# Reshaping a minibinder against a VapC family toxin

The target was a VapC family toxin from a type II toxin-antitoxin system in Pirellulaceae, possibly a single domain of it.

Target sequence: MFILDTDHLSIIERRTGDEYERIISKVKEHGAGNVFVTVASMHEQFLGWHNAIAKCKDEVARVQPYRRLAALSATYRQSQMLSCTDAAAREFQRLRGEKIRIDTMDLRIASIALVNQKTIVTRNRIDYERVPGLQVEDWTSQP

Starting minibinder, 65 residues: GKEEAVKEFKEILKKKKEKIKKAGEEEADEIYLEMLDEFSEFLEKYFDPKEQEKFSFLDLDVMIS

Backbone model:
Amino acid sequence: MFILDTDHLSIIERRTGDEYERIISKVKEHGAGNVFVTVASMHEQFLGWHNAIAKCKDEVARVQPYRRLAALSATYRQSQMLSCTDAAAREFQRLRGEKIRIDTMDLRIASIALVNQKTIVTRNRIDYERVPGLQVEDWTSQP
Amino acid sequence: GKEEAVKEFKEILKKKKEKIKKAGEEEADEIYLEMLDEFSEFLEKYFDPKEQEKFSFLDLDVMIS
Repeated sequence: MFILDTDHLSIIERRTGDEYERIISKVKEHGAGNVFVTVASMHEQFLGWHNAIAKCKDEVARVQPYRRLAALSATYRQSQMLSCTDAAAREFQRLRGEKIRIDTMDLRIASIALVNQKTIVTRNRIDYERVPGLQVEDWTSQP
Repeated sequence: GKEEAVKEFKEILKKKKEKIKKAGEEEADEIYLEMLDEFSEFLEKYFDPKEQEKFSFLDLDVMIS
């Protein structure tokens, strides 16, 4: 079973292009019920829109970012979302002690994937492959 | 039955997908929210709670692919 990294989720939101079609083809092949998201990705995407809203100069400019937040919230409500459990937090702390060169949010997603025995689907193969025992795929690439 | 309802729902979704292709970014977000709302209502009408838990937003994208 699989976890979509934030980069794949962002591509899906566009709902067009070759990378989108390749990702959805893989979702269809494996079955949507075998594809999960994480609260860490939700957090990253919400932070992105929070920052965009903070940069808006007037209230009319905020309409579009708030629509994106509403869409994002609705998407995650209708999702198979994995949370940061005690087990994932302990795995995170264990991996941080190994001083792996990976961003903190990516390490959170990796920890969730390890304790749930799921493959991470990401464009960032190089960083995730540094995590021992983690299975990594990229669904944006051609076969 | 469920099969005909799914078929009809897929046709509705494909029409909305065509609208998204033509829409600006703001209108596309609104159409997507409509698709999610309609999907939720569709699931409630034709599937019990345990069946509903097996569906995600990705099923929308598979249905319109």

The binder initially covered two neighboring surfaces. Its helix 2 lay along a target helix, with acidic side chains facing target R67 and R68 and leucines over target A70, A71 and A74. Its helix 4 met a hydrophobic patch formed by target L4, I24, V27, V35 and V37, near the loop carrying Q78 and S79. Both helices reached target R15.

All structures and outcomes here were computed, not measured. Each mutant was built from and compared with the working design, meaning the best so far. Mutations always refer to binder positions.

## 1. E30→D/L36→M/L58→Y/V62→T

The binder bearing E30→D/L36→M/L58→Y/V62→T was predicted to underperform the working design and was dropped. The new side chains kept the old partners, with M36 also reaching target Q78 and Y58 adding target I12 and A32. However, target R15 lost its polar links to binder Y32 and D61 and paired with binder D29 instead. That rearrangement, or the hydroxyls brought into the hydrophobic patch, may have outweighed the extra contact.

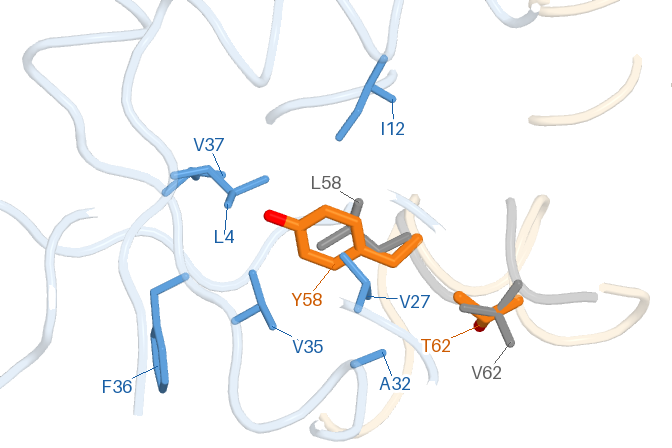
L58→Y and V62→T near target L4, I12, V27 and V35, with old side chains gray, new ones orange and target residues blue. Here and below, any dashes link polar atoms that lie close in one sampled model; some don't hold up in repeat predictions, and the text doesn't count them.

## 2. L33→I

In the L33→I variant, the modelled interaction with the target was preserved. The side chain stayed on target A71 and traded target A70 for R67. Either aliphatic shape seemed to suit this surface, and with no gain, L33 stayed.

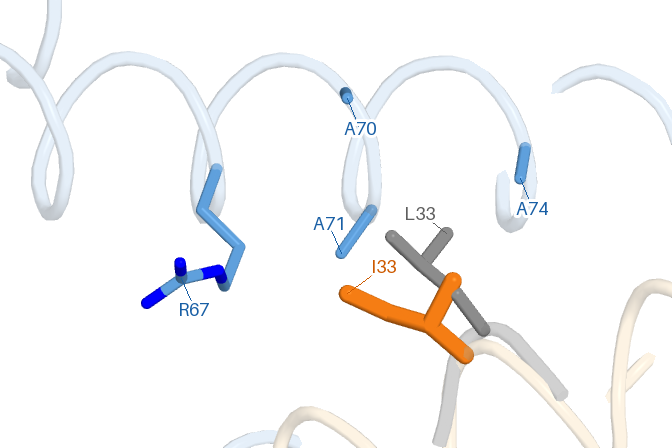
L33→I beside target R67, A70, A71 and A74.

## 3. E30→Q/K54→H/F55→T/S65→F

Against the working design, E30→Q/K54→H/F55→T/S65→F lost heavily on predicted binding and was discarded. The mutant could not be placed reliably on the target, so its contacts were unknown. Binder E30 had formed a salt bridge with target R67, while the other three positions had only grazed the surface. Losing that charge was a plausible contributor, but the four effects could not be separated.

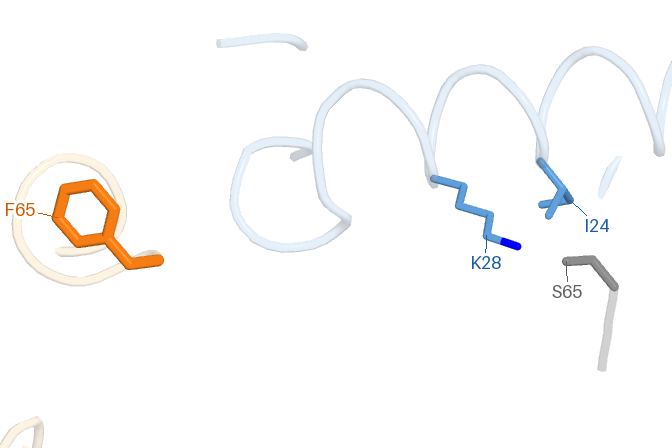
S65→F near target I24 and K28, with the mutant overlaid on the earlier design's pose.

## 4. Q52→M

The Q52→M variant was expected to bind less tightly than the working design and was not kept. Q52, in binder helix 3, had no lasting target contact, and methionine only brushed target Q78. The contacts did not explain the loss.

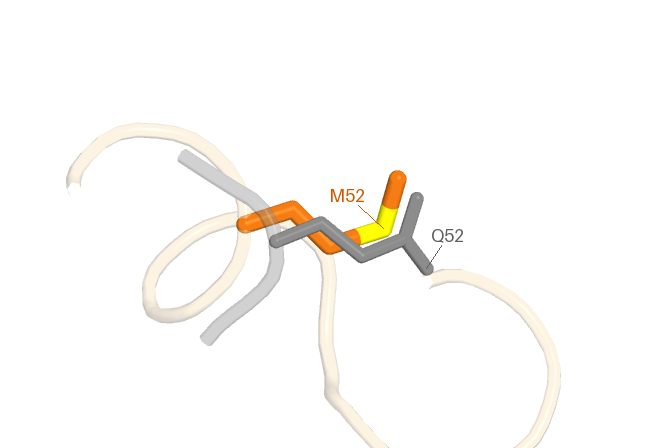
Q52→M, with no target residue close enough to draw.

## 5. F39→L

For F39→L, predicted affinity was diminished, so F39 stayed. This helix 2 phenylalanine had just reached target Q78, whereas leucine made no consistent contact. The salt bridge from binder E26 to target R67, several turns away, also disappeared. The ring may have helped to position the helix as a whole.

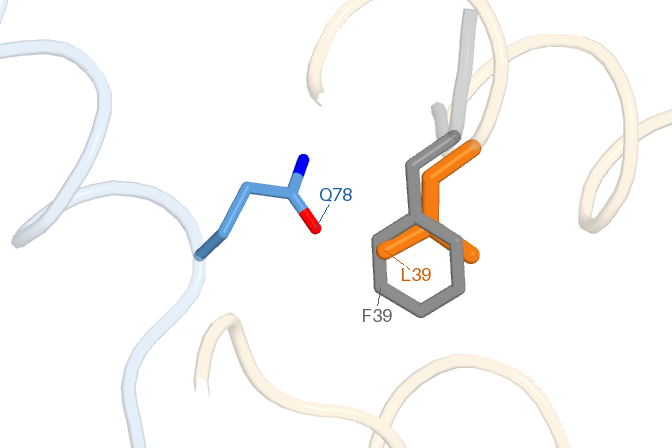
F39→L near target Q78.

## 6. E30→K/L36→F/L58→I/D61→K

The binder bearing E30→K/L36→F/L58→I/D61→K fell far short of the working design in the predictions and was dropped. No dependable bound arrangement emerged. Binder E30 and D61 had paired with target R67 and R15, respectively, so the lysines probably turned attraction into repulsion. The two hydrophobic substitutions may also have contributed.

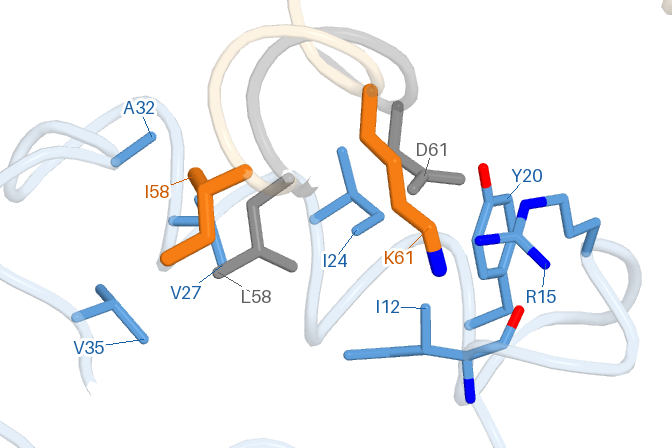
D61→K and L58→I near target R15, Y20, I24 and V27, with the mutant overlaid on the earlier design's pose.

## 7. Y32→W

In the Y32→W variant, the predicted interaction was strengthened, and this became the working design. The helix 2 tyrosine had leaned on target R15 and hydrogen-bonded to both it and target T75. Tryptophan gave up the bond to R15 but still lay against it and kept the bond to T75. Elsewhere, binder S56 settled against target S79.

A broad, electron-rich indole makes a good partner for arginine, which may have more than repaid the lost hydrogen bond.

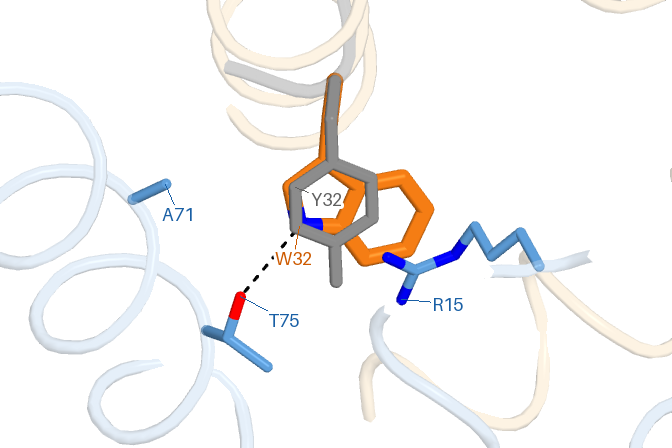
Y32→W beside target R15, A71 and T75.

## 8. S56→L

Against the working design, S56→L lost by a wide margin on computed binding and was rejected. This loop residue left target S79 for target A32 and Q80. Although some other contacts formed, binder E26 lost its salt bridge to target R67, and binder W32 its hydrogen bond to target T75. Such distant losses suggested that accommodating leucine had shifted the whole binder.

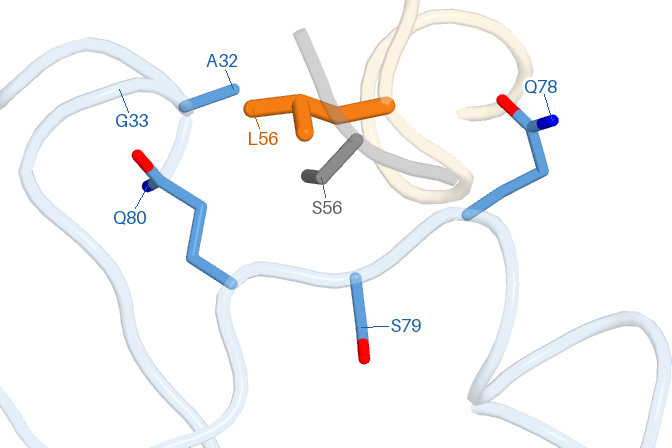
S56→L among target A32, G33, Q78, S79 and Q80.

## 9. L33→I/S40→R

The L33→I/S40→R variant was expected to bind more tightly, and both mutations were carried forward. I33 covered target A70 and A71, where leucine in the working design had touched only A71. Farther along helix 2, S40 had scarcely reached target Q78, while R40 lay against target R77.

Arginines can stack despite their like charges, which may have happened here. Since L33→I had been neutral alone, R40 was the likelier source of the gain, but that earlier comparison predated W32.

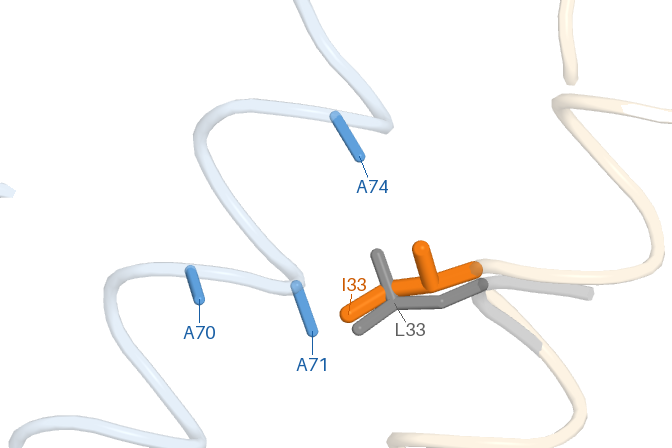
L33→I beside target A70, A71 and A74.

## 10. D61→L

For D61→L, predicted affinity was retained without improvement, so the working design stood. The helix 4 aspartate had made a salt bridge with target R15, hydrogen-bonded to target Y20 and touched target I24. Leucine kept only I24, while binder D59 gained contact with target A32. The polar bonds may have been worth little once the cost of stripping water from a carboxylate was paid.

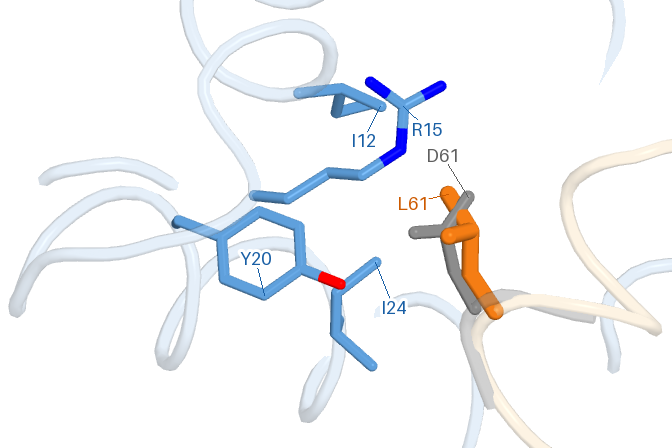
D61→L near target I12, R15, Y20 and I24.

## 11. E26→D

The binder bearing E26→D was predicted to perform like the working design and was not adopted. Glutamate had formed a salt bridge from helix 2 to target R67, but the shorter aspartate only skimmed target Q64 and R67. That bridge appeared dispensable, perhaps because binder E30 also paired with the same arginine.

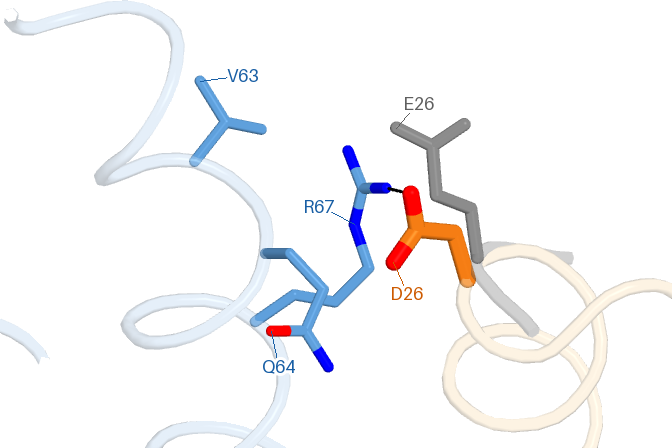
E26→D near target V63, Q64 and R67.

## 12. F57→I

In the F57→I variant, the modelled interaction was greatly weakened, so F57 stayed. This helix 4 position kept its backbone hydrogen bond to target Q78 and its contacts with target T75 and S79, but no longer reached target V37. Nearby, binder F55 lost its backbone hydrogen bond to target Q78, and binder S56 moved from target S79 to Q80.

The ring probably filled a pocket too deep for the shorter, branched isoleucine and helped hold the adjoining loop in place.

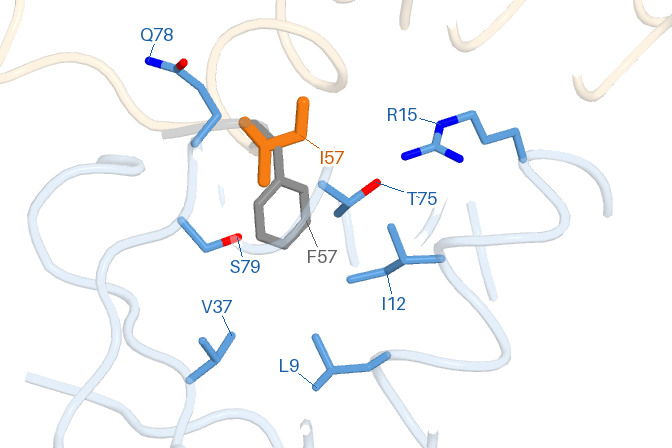
F57→I among target V37, T75, Q78 and S79.

## 13. F9→V/E26→D/F55→L/D61→L

Against the working design, F9→V/E26→D/F55→L/D61→L won on predicted binding, and all four mutations were kept. This time D26 held the salt bridge to target R67 and also touched target Q64. L55 preserved the backbone hydrogen bond to target Q78, L61 again contacted only target I24, and binder position 9 had no stable target contact before or after.

E26→D and D61→L had each been neutral alone, so the gain presumably involved the other two mutations or the combination. The contacts did not settle which.

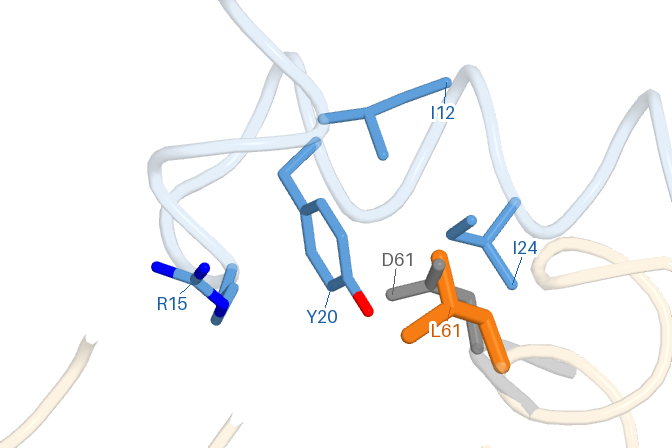
D61→L beside target I12, R15, Y20 and I24.

## 14. K17→F/I20→L/E30→D/D59→S

The K17→F/I20→L/E30→D/D59→S variant was expected to bind more tightly and became the working design. In helix 1, K17 had lacked a steady partner and I20 had only grazed target R15, whereas F17 and L20 both rested against that arginine. D30 kept the salt bridge to target R67, and S59 largely withdrew from target A32.

Surrounding target R15 with aromatic and aliphatic surface, while removing a nearby positive charge, was a plausible explanation, although none of these mutations was tested alone.

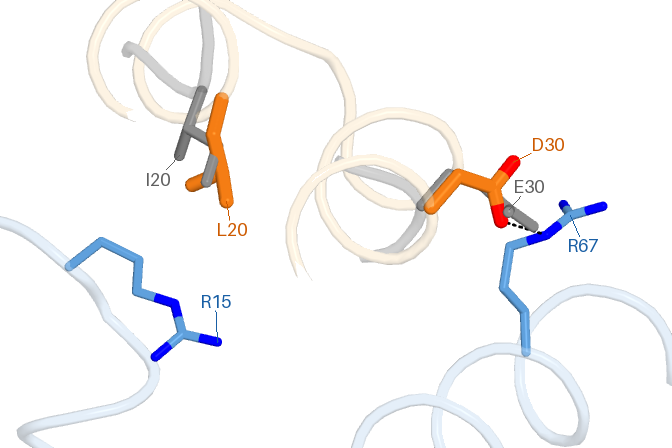
E30→D and I20→L with target R15 and R67.

## 15. E25→S/L58→I

For E25→S/L58→I, computed affinity was about unchanged, and neither mutation was kept. Binder position 25 remained at the fringe of target Q64. I58 held target V27 and V35 but lost target L4. Binder D26 also lost its bridge to target R67, while binder S65 gained a hydrogen bond to target K28. These changes may have been minor or may have offset one another.

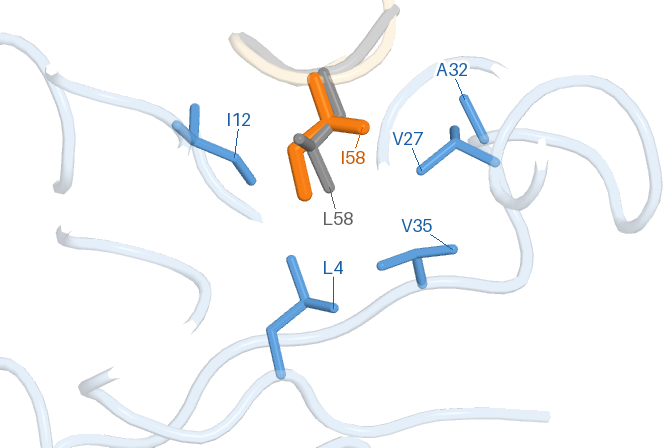
L58→I near target L4, I12, V27, A32 and V35.

## 16. D26→K/D29→N/W32→Y/R40→M

The binder bearing D26→K/D29→N/W32→Y/R40→M was predicted to underperform the working design severely and was dropped. K26 put a positive charge against target R67 in place of a salt bridge, and N29 lost the bridge to target R68. Y32 still engaged target R15 and T75 but reversed an earlier improvement, and M40 left target R77 for Q78. Poorer charge matching along helix 2 probably accounted for part of the loss.

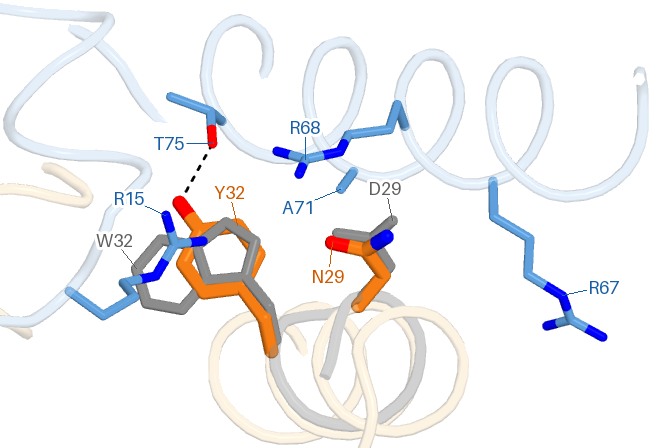
D29→N and W32→Y near target R15, R67, R68, A71 and T75.

## 17. D29→T/W32→R/L36→F/R40→Q

In the D29→T/W32→R/L36→F/R40→Q variant, the predicted interaction was sharply weakened, and the working design stood. T29 lost the bridge to target R68, while R32 lost the hydrogen bond to target T75 and brought positive charge close to target R15 and R68. Binder D26 also came away from target R67.

New hydrogen bonds from F36's backbone and Q40 to target Q78, and a bridge from binder E25 to target R68, apparently could not compensate. Repulsion was a likely factor, though no single mutation could be blamed.

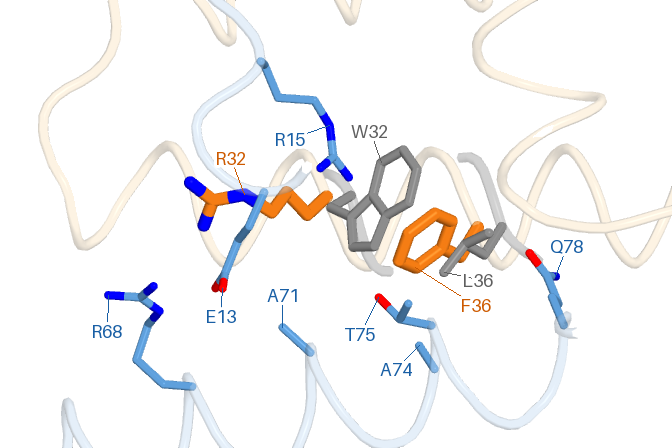
L36→F and W32→R near target R15, R68, A74, T75 and Q78.

## What the predictions favored

The best design was mutant 14, predicted to be far better than the start. It carried F9→V/K17→F/I20→L/E26→D/E30→D/Y32→W/L33→I/S40→R/F55→L/D59→S/D61→L.

Final sequence: GKEEAVKEVKEILKKKFEKLKKAGEDEADDIWIEMLDEFREFLEKYFDPKEQEKLSFLSLLVMIS

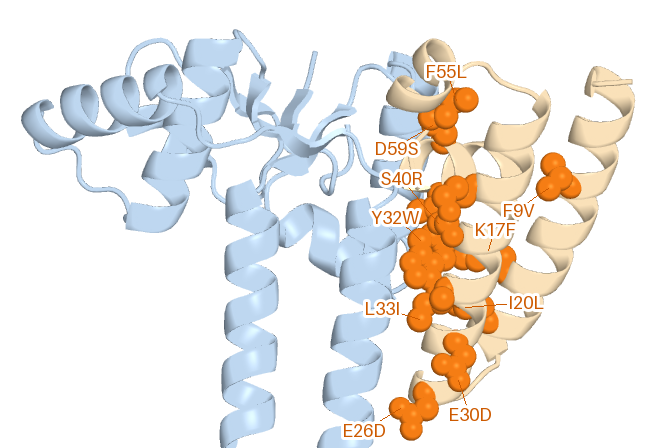
The final complex, with the target pale blue, the binder pale orange and side chains that differ from the start as orange spheres.

Along binder helix 2, the predictions favored acidic residues at 26, 29 and 30, facing target R67 and R68, followed by aliphatic residues at 33 and 36 over the target's alanines. Around target R15, they preferred tryptophan to tyrosine at binder position 32, the only gain traced to a single mutation. Binder F17 and L20 beside that arginine, and binder R40 against target R77, belonged to favored combinations.

On the other surface, the predictions favored phenylalanine at binder position 57, reaching target V37 with its backbone bonded to target Q78, and a small serine at 56. Aliphatic side chains at binder positions 58, 61 and 62 covered the hydrophobic patch, although aspartate served about equally at 61.

The clearest things to avoid were leucine's bulk at 56 and loss of the ring at 57, with smaller predicted penalties for F39→L and Q52→M. Every mutant that neutralized or reversed a charge at 26, 29 or 30 also fared far worse. Those changes always came with other mutations, but the pattern favored keeping that face of the binder negative.